Side-chain edits in a minibinder against an oxidoreductase

The starting design is a 94-residue minibinder that sets a helix and neighbouring strands against its target, an oxidoreductase. All structures and outcomes here are computational predictions from a model, and none was measured in an experiment.

Starting design: SESLKRVEGVVEELSEEHDSAILSLFERDGNEPIHEFPITFLQLELDAQDILETLRVNPDLRIQITGISKEGEKKIYNLFGKNGEVAIEKGKEN

Target, possibly one domain of the full protein: MSKVWLITGSSRGFGKELVKAVLASGNQVIATARNSKQLDYLVEEYGDQVRTFSLDVTDPKAALSAVKLAVDSFGRLDVVVNNAGYANSAPIEEMTDEDFRAQIETNLFGVVNVTKAALPVLRKQRSGHFVQFSSVGGRVGGTPGMGAYQTAKYAVEGFSEVLSNEVKPFGVKVTIIEPGAFRTDWQGASMDMAEVSEDYLQTVGQMHQFRLATEGKQPGDPARAAKIIMDIVNLEEPPLRLLLGAGAVEAAEKSSRSRAEEVDTWAEVSRSADFPTETD

The two are predicted to dock like this:
Amino acid sequence: MSKVWLITGSSRGFGKELVKAVLASGNQVIATARNSKQLDYLVEEYGDQVRTFSLDVTDPKAALSAVKLAVDSFGRLDVVVNNAGYANSAPIEEMTDEDFRAQIETNLFGVVNVTKAALPVLRKQRSGHFVQFSSVGGRVGGTPGMGAYQTAKYAVEGFSEVLSNEVKPFGVKVTIIEPGAFRTDWQGASMDMAEVSEDYLQTVGQMHQFRLATEGKQPGDPARAAKIIMDIVNLEEPPLRLLLGAGAVEAAEKSSRSRAEEVDTWAEVSRSADFPTETD
Amino acid sequence: SESLKRVEGVVEELSEEHDSAILSLFERDGNEPIHEFPITFLQLELDAQDILETLRVNPDLRIQITGISKEGEKKIYNLFGKNGEVAIEKGKEN
């Protein structure tokens, strides 16, 4: 059965590949981007199957208008894909406050705005699926240079987990997508990798060099990711979190073991914060 | 995995006897680096999984890690994809 999708960040990367795959499968799409002219080719190819919309996700009224367009055009909304976002890389100390906050506004509050706009529609329908793009860096943190981005992605995961529990009685599903390194233009021309001071060359500077060296050679295939996401949306019991990429799986497993070991190492200290028992 | 353990083992070995490292990207059989830069052992440890996955899906690549001691002595390892795993060969000093 065809579904109605709203996809943010549709002009490039995962969003572009997902829109293409979803439309090719006979679904209907509201495809959004900051500049909807970048999406005109979809209307040329798919006609009335797609509607495009210029959406700045940081604007809550625009998010409401995008959701309204889905309902007005296609009568319902089935899948909401929060994919819009970007990252700039700099040491936490050296990133401007403006850039840091702007990344939070887009990557976190953009998700909040679109989710809140869609919620009343999905609640009334008693059906729907939020597909929330995070990153492996939203659960395995610590990447030098990525402080603002990873802060936002961790927050998206916290927001989405609460959301999942709140909306489950409505029959609304939530899946958090956690990609590793994929062949998109995300880390290349799209990411501003700031020149760093000498003190940060050995961490952030080297990470920038690694990204330059591996651009175009990332292991993940965004077209395969799009197919996986379409399959997940059709499951009766989709996962809350889905890692994408073999590297992401291994990073998450290593991080989980390390965190469990740290809990075990400090457990006696941690438990000692409780009020004493009768036998103390 | 066995391949990740071996990559991490190379990084750990080099870090014990060397002050600095260079990471170099080559075509599999190439003699000229495509890209090359100084790198710390901490960053190599952080990148080990990404190095492994890059090599697994790019059989035309070789990553070379060169450890450099305080005395300027070099120890070279070449890493490349083979049969879905990563092979590691000790390199020749130039």
């Amino acid at each position: 059965m065809s579904k109605v999708w709203l996809i943010t960040g549709s002009s490039r990367g995962f969003g572009k590949e997902l829109v293409k795959a979803v439309l090719a499968s006979g679904n209907q799409v509201i495809a959004t981007a900051r500049n909807s002219k970048q999406l005109d080719y979809l209307v040329e190819e798919y006609g009335d199957q797609v509607r495009t919309f210029s959406l700045d996700v940081t604007d809550p009224k625009a998010a409401l208008s995008a959701v309204k367009l889905a309902v007005d055009s296609f009568g319902r909304l089935d899948v909401v894909v929060n994919n819009a976002g970007y990252a700039n890389s700099a040491p936490i100390e050296e990133m401007t406050d403006e850039d840091f906050r702007a990344q939070i506004e887009t990557n976190l509050f953009g998700v909040v705005n679109v989710t809140k706009a869609a919620l009343p529609v999905l609640r009334k329908q008693r059906s729907g699926h939020f597909v929330q793009f995070s990153s492996v860096g939203g659960r395995v943190g610590g990447t030098p240079g990525m402080g603002a981005y990873q802060t936002a992605k961790y927050a998206v995961e916290g927001f989405s987990e609460v959301l999942s529990n709140e909306v489950k009685p409505f029959g609304v599903k939530v899946t958090i997508i956690e990609p590793g390194a994929f062949r998109t233009d995300w880390q290349g021309a799209s990411m501003d990798m700031a020149e760093v001071s000498e003190d940060y060359l050995q961490t952030v500077g080297q990470m920038h060099q690694f990204r330059l060296a591996t651009e175009g050679k990332q292991p993940g295939d965004p077209a395969r990711a799009a197919k996986i996401i379409m399959d997940i949306v059709n499951l009766e019991e989709p996962p809350l979190r889905l890692l994408l990429g073999a590297g992401a799986v291994e990073a998450a497993e290593k991080s989980s073991r390390s965190r469990a070991e740290e809990v075990d190492t400090w457990a006696e200290v941690s438990r000692s914060a409780d009020f004493p028992t009768e036998t103390d | 995995s066995e391949s990740l353990k071996r990559v991490e083992g190379v990084v750990e070995e080099l870090s014990e006897e060397h002050d600095s490292a260079i990471l170099s990207l080559f075509e599999r059989d190439g003699n000229e680096p495509i890209h090359e830069f100084p790198i710390t052992f901490l960053q190599l440890e952080l990148d080990a999984q990404d190095i492994l996955e890059t090599l697994r899906v790019n059989p035309d690549l070789r990553i070379q890690i060169t450890g450099i001691s305080k005395e300027g002595e070099k120890k070279i390892y070449n890493l490349f994809g083979k049969n879905g795993e990563v092979a590691i060969e000790k390199g020749k000093e130039n």

The binder's second helix runs along much of the site. Its Asp47, Asp50 and Ile51 gather around the target's Phe210, while its Gln49, Glu53 and Val57 reach a patch formed by target Pro219, Ala246, Gly247 and Glu250. On the binder's second strand, His35, Phe37 and Ile39 follow the target helix from Ala213 back to Gln206. Glu8, on the binder's first helix, forms a salt bridge with target Lys254. Each candidate below is made from the working design, meaning the best so far, and is compared with it.

1. Q43M makes the binder more likely to bind, by the model. Gln43, on the binder's second helix, rests against target Gln206 alone. Methionine keeps that contact and also reaches target Pro144, Thr203 and Met207. A flexible, nonpolar side chain probably suits this partly hydrophobic recess better than an amide, which needs hydrogen-bond partners when buried. Elsewhere, binder Ser1 and Leu4 pick up contacts with target Glu250. Met43 joins the working design.

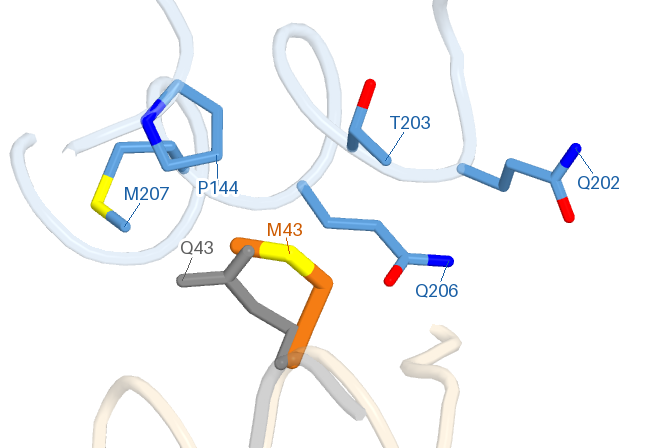
Q43M, with the old side chain in gray, the new one in orange, and target Pro144, Gln202, Thr203, Gln206 and Met207 in blue. Each close-up shows one of several predicted models, with close polar atoms joined by dashes; the description keeps to bonds found in a majority of the models.

2. With E53F, the candidate underperforms in silico. Binder Glu53 lies against target Pro219, Ala246 and Gly247, close to the like charge of target Glu250. Phenylalanine removes that charge and keeps those neighbours, but binder Gln49 shifts toward target Ala251, losing its contact with Gly247 and its hydrogen bond to Glu250. The disturbance may cost more than the relief from repulsion gains, and Glu53 stays.

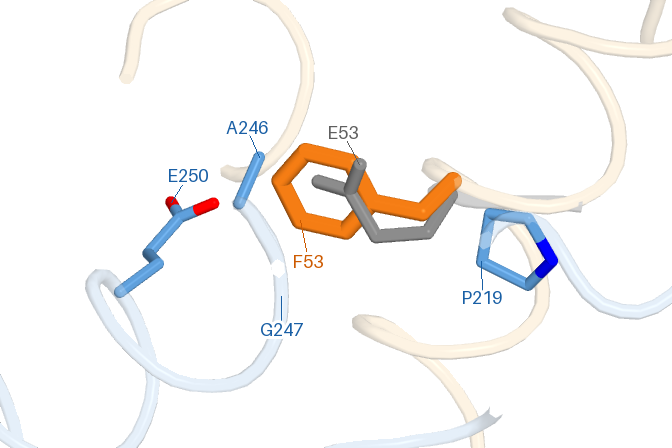
E53F beside target Pro219, Ala246, Gly247 and Glu250.

3. R56P leaves the candidate far less likely to bind, by the model. Binder Arg56 only grazes target Ala246, yet with proline in its place the binder cannot be positioned reliably, so there are no new contacts to read. Proline lacks the backbone amide hydrogen that a helix needs, and it probably distorts the second helix, which presents much of the interface. The edit is dropped.

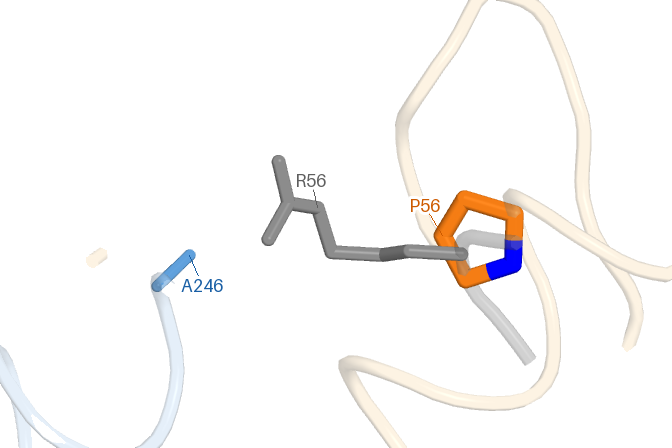
R56P shown with target Ala246.

4. The D47F candidate outperforms the working design in silico. Binder Asp47 holds a negative charge against the ring of target Phe210, whereas phenylalanine meets both that ring and target Met207. Stripping water from a carboxylate is costly, while covering nonpolar surface with an aromatic ring is usually favorable, which likely explains the gain. Phe47 is carried forward.

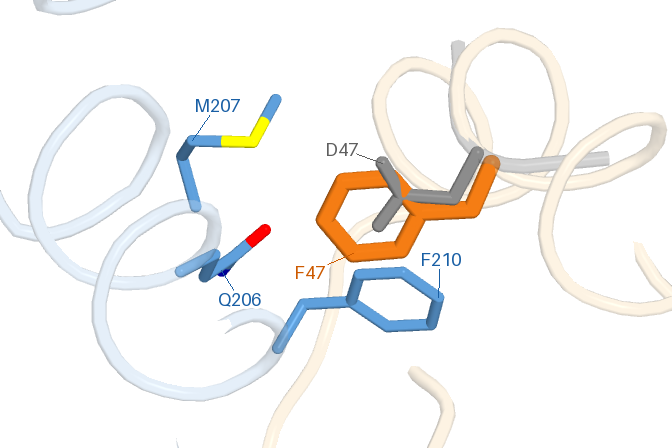
D47F with target Gln206, Met207 and Phe210.

5. L52W raises the modelled likelihood of binding. Leu52, on the binder's second helix, hardly reaches target Glu250, but the larger tryptophan lies against both Glu250 and Ala246. The broad indole seems to cover surface that leucine leaves open. Binder Gln49 also gains a hydrogen bond to the backbone of target Ala251, and binder Glu53 no longer sits close to the charge of Glu250. Binder Ser1 gives up a hydrogen bond to Glu250, and binder Leu25 its contact with target Lys217. Trp52 is kept.

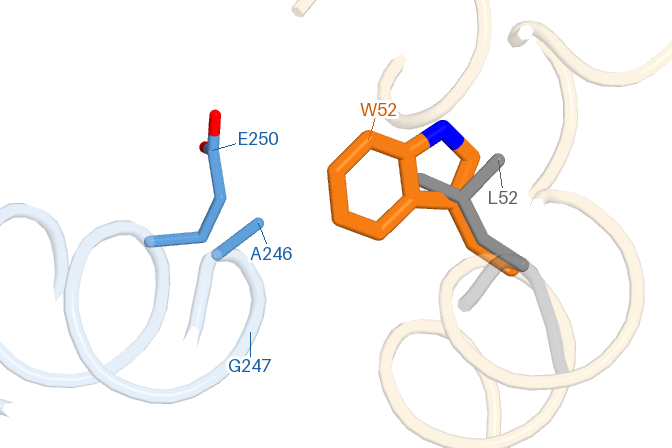
L52W next to target Ala246, Gly247 and Glu250.

6. T54N underperforms in silico. Binder Thr54 just brushes target Thr214 and Lys217, and asparagine makes fuller contact with Thr214. Binder Leu25 regains target Lys217, while binder Glu53 loses target Gly247. This mixed exchange does not clearly explain the result, though asparagine's poor fit to helices may contribute. The working design retains Thr54.

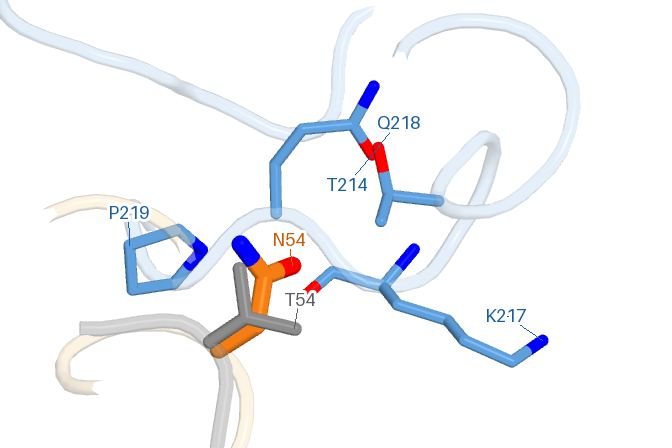
T54N among target Thr214, Lys217, Gln218 and Pro219.

7. F47A gives a candidate that the model finds less likely to bind. In the working design, binder Phe47 spans target Gln206, Met207 and Phe210, whereas alanine holds no lasting contact. Alanine is nonpolar and favors helices, so the likely fault is simply its lack of reach. Phe47 remains.

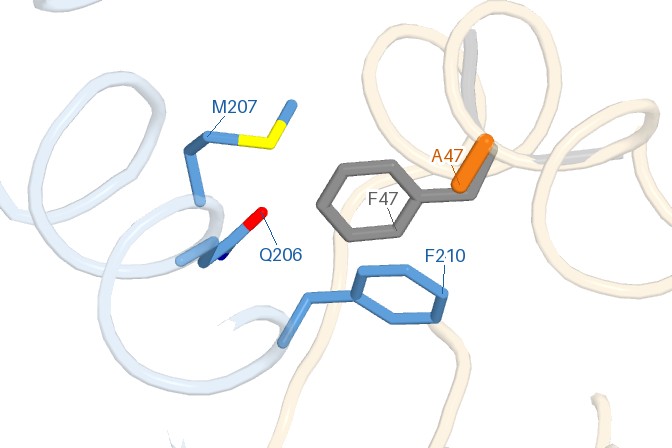
F47A with target Gln206, Met207 and Phe210.

8. With L25F, the candidate outperforms the working design in silico. Leu25, on the binder's first strand, touches only target Ala213 at this stage. Phenylalanine extends to Phe210 and Thr214 as well, along the same face of the target helix. The added ring plausibly helps enclose Phe210 from the strand side, complementing binder Phe47 on the helix side. Phe25 enters the working design.

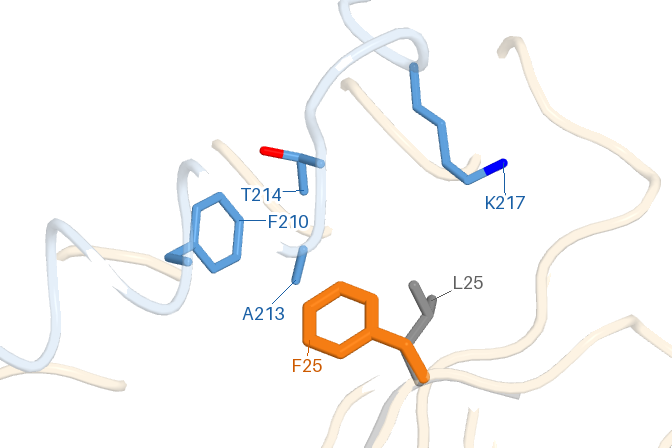
L25F beside target Phe210, Ala213, Thr214 and Lys217.

9. F37S makes binding less likely, by the model. Binder Phe37 leans on target Gln209 and Phe210, while the small, polar serine only skims Gln209. Binder His35 gains a contact with Gln209, but that apparently cannot replace the lost nonpolar cover over Phe210. The edit is set aside.

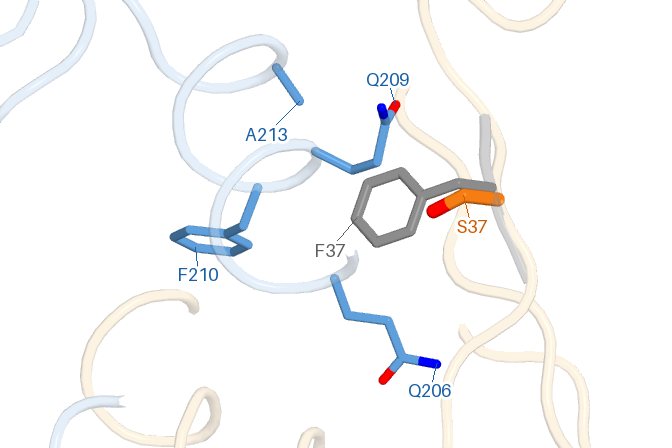
F37S with target Gln206, Gln209, Phe210 and Ala213.

10. L23I leaves the predicted chance of binding about the same. Leu23, on the binder's first strand, touches target Phe210, and isoleucine, which branches closer to the backbone, has no consistent target contact. This suggests that some contacts with Phe210 matter much less than others. With nothing gained, Leu23 stays.

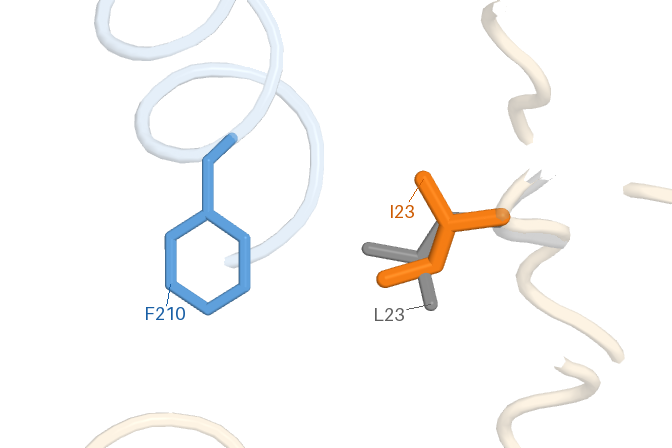
L23I near target Phe210.

11. The F47G candidate underperforms in silico. Glycine has no side chain with which to replace binder Phe47 against target Gln206, Met207 and Phe210, and those contacts disappear. It may also loosen the helix, but the alanine result suggests that lost packing is reason enough. Phe47 is retained.

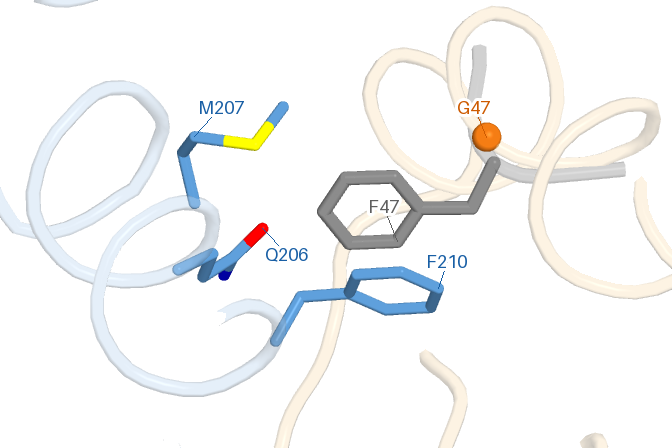
F47G with target Gln206, Met207 and Phe210.

12. F37I and F47I, made together, perform about level with the working design in silico. Binder Ile37 still meets target Gln209 and Phe210, and binder Ile47 keeps target Met207 and Phe210 while losing Gln206. Substantial nonpolar side chains thus seem able to stand in for the rings, although the separate effects of the paired edits are unknown and could offset each other. Neither is carried forward.

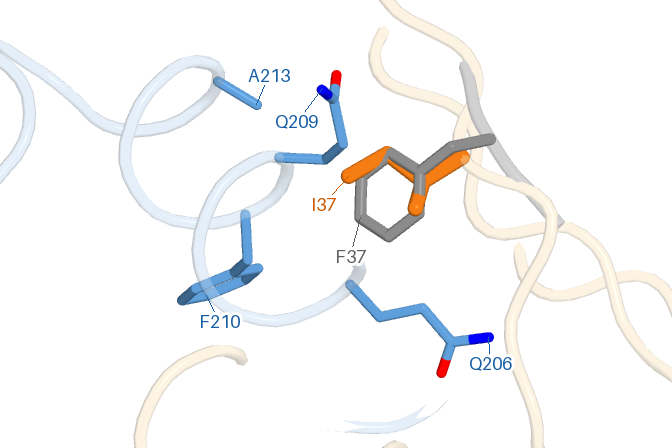
F37I with target Gln206, Gln209, Phe210 and Ala213.

13. F47W is less likely to bind than the working design, by the model. Tryptophan keeps binder Phe47's contacts with target Met207 and Phe210 but loses Gln206. Isoleucine loses that contact too, in a candidate that holds level, so the loss is an incomplete explanation. The indole may be too bulky to settle well here. The working design keeps Phe47.

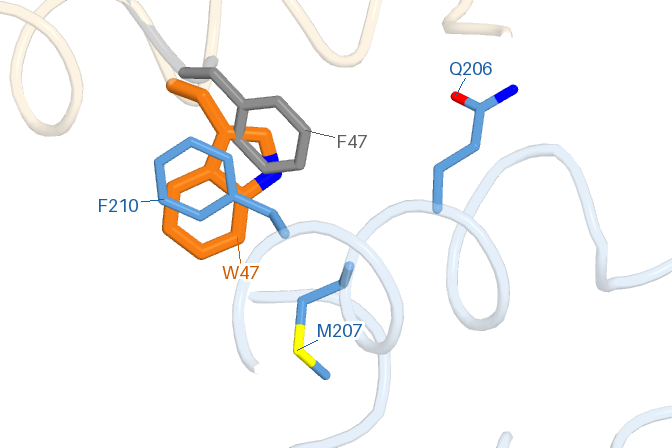
F47W with target Gln206, Met207 and Phe210.

14. E53W underperforms in silico. Binder Glu53 now rests on target Pro219 and Gly247, and tryptophan trades Pro219 for Ala246. Farther away, binder Ser1 and Leu4 lose their contacts with target Glu250, and binder Glu8 loses its salt bridge to target Lys254. Taken with E53F, this suggests that a bulky ring here unsettles other contacts along that target helix. The edit is not kept.

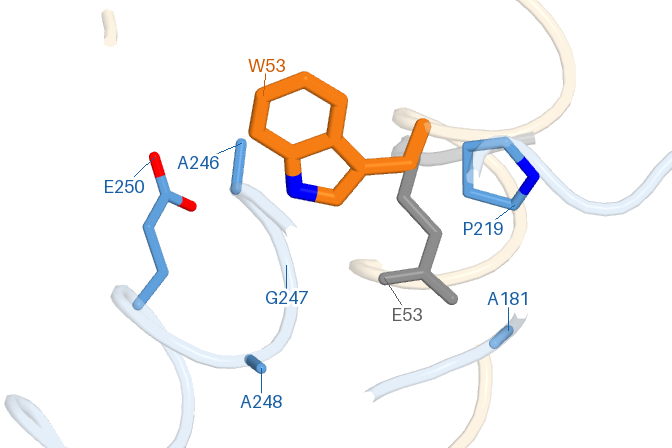
E53W among target Ala181, Pro219, Ala246, Gly247, Ala248 and Glu250.

15. V57L lowers the modelled likelihood of binding. Valine and leucine at this binder position both sit against target Pro219, and binder Thr54 even gains a contact with target Thr214. The contacts do not account for the result, a reminder that a conservative edit need not be neutral. Val57 stays.

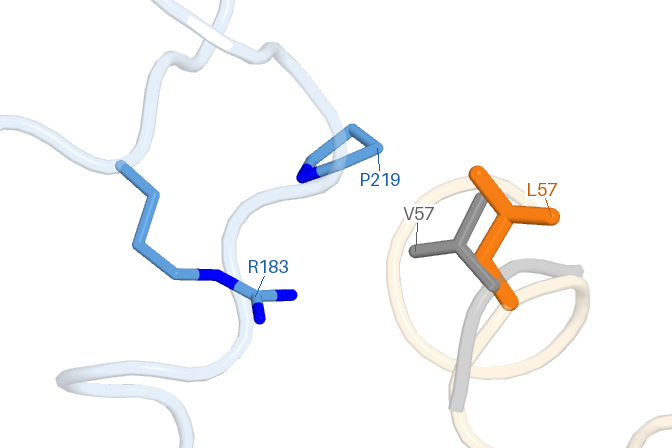
V57L beside target Arg183 and Pro219.

16. With I39K, the candidate underperforms in silico. Lysine touches target Gln206 just as binder Ile39 does, but the neighbouring binder Thr40 loses its backbone hydrogen bond to Gln206. Beta-branched isoleucine favors strands and may hold the backbone in position for that bond better than flexible lysine can. Ile39 remains.

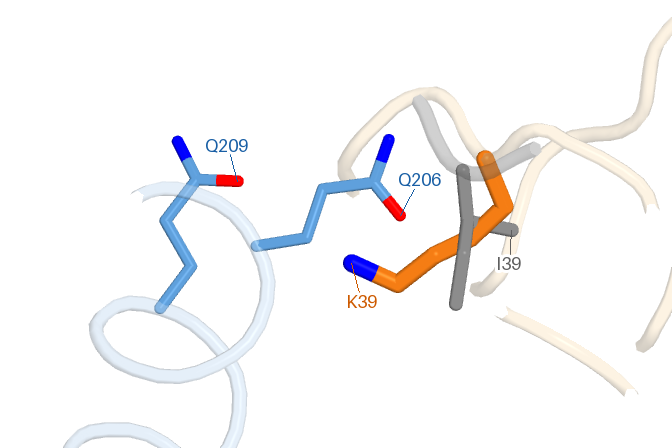
I39K with target Gln206 and Gln209.

17. I34E and Q49I together make the candidate more likely to bind, by the model. Binder position 34, on the second strand, has no lasting target contact as either residue. Binder Ile49 gives up glutamine's hydrogen bonds to the backbone of target Gly247 and Ala251, yet still lies against both residues and Glu250. Binder Glu53 now forms its own hydrogen bond to the Gly247 backbone. Isoleucine may suit this patch of mostly small residues, or Glu34 may help indirectly, but neither edit is tested alone, so the credit cannot be assigned. Both are kept.

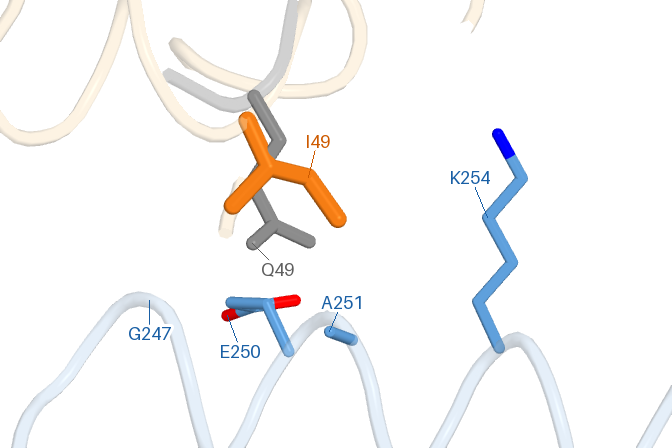
Q49I with target Gly247, Glu250, Ala251 and Lys254.

Candidate 17 is the best of the series, carrying L25F, I34E, Q43M, D47F, Q49I and L52W. It far outperforms the starting design in silico, and its interface is predicted with confidence.

Final design: SESLKRVEGVVEELSEEHDSAILSFFERDGNEPEHEFPITFLMLELFAIDIWETLRVNPDLRIQITGISKEGEKKIYNLFGKNGEVAIEKGKEN

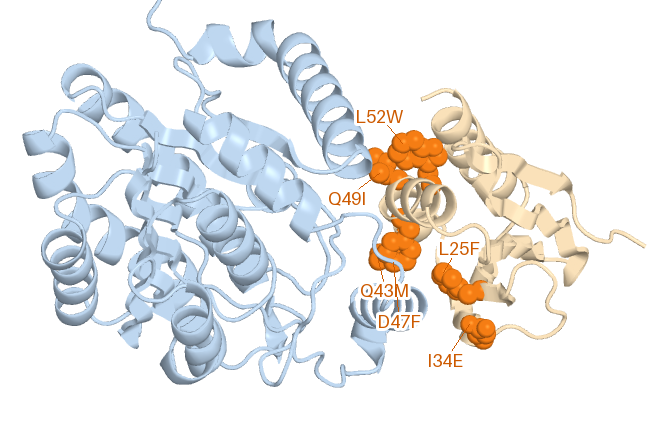
The whole final complex, with the target in pale blue, the binder in pale orange, and the side chains that differ from the start as orange spheres.

The predictions chiefly favor nonpolar cover for the target helix running from Gln206 to Thr214, especially around Met207 and Phe210. On the binder, that means methionine at 43, phenylalanine at 25, and sizeable hydrophobic side chains at 37 and 47, where a pair of isoleucines does about as well as the phenylalanines. Binder Ile39 is preferred to lysine, possibly because it supports the adjacent backbone hydrogen bond to target Gln206.

At the patch formed by target Pro219 and the helix from Ala246 to Lys254, the model favors tryptophan at binder position 52, glutamate at 53 and valine at 57, with binder Glu8 still paired to target Lys254. Isoleucine at binder position 49 is supported only in the company of Glu34.

The predictions argue against small side chains at binder positions 37 and 47, aspartate or tryptophan at 47, aromatic rings at 53, asparagine at 54, leucine at 57 and, most strongly, proline at 56 in the second helix. Added bulk appears to help where it reaches uncovered target surface and leaves the surrounding interface largely intact.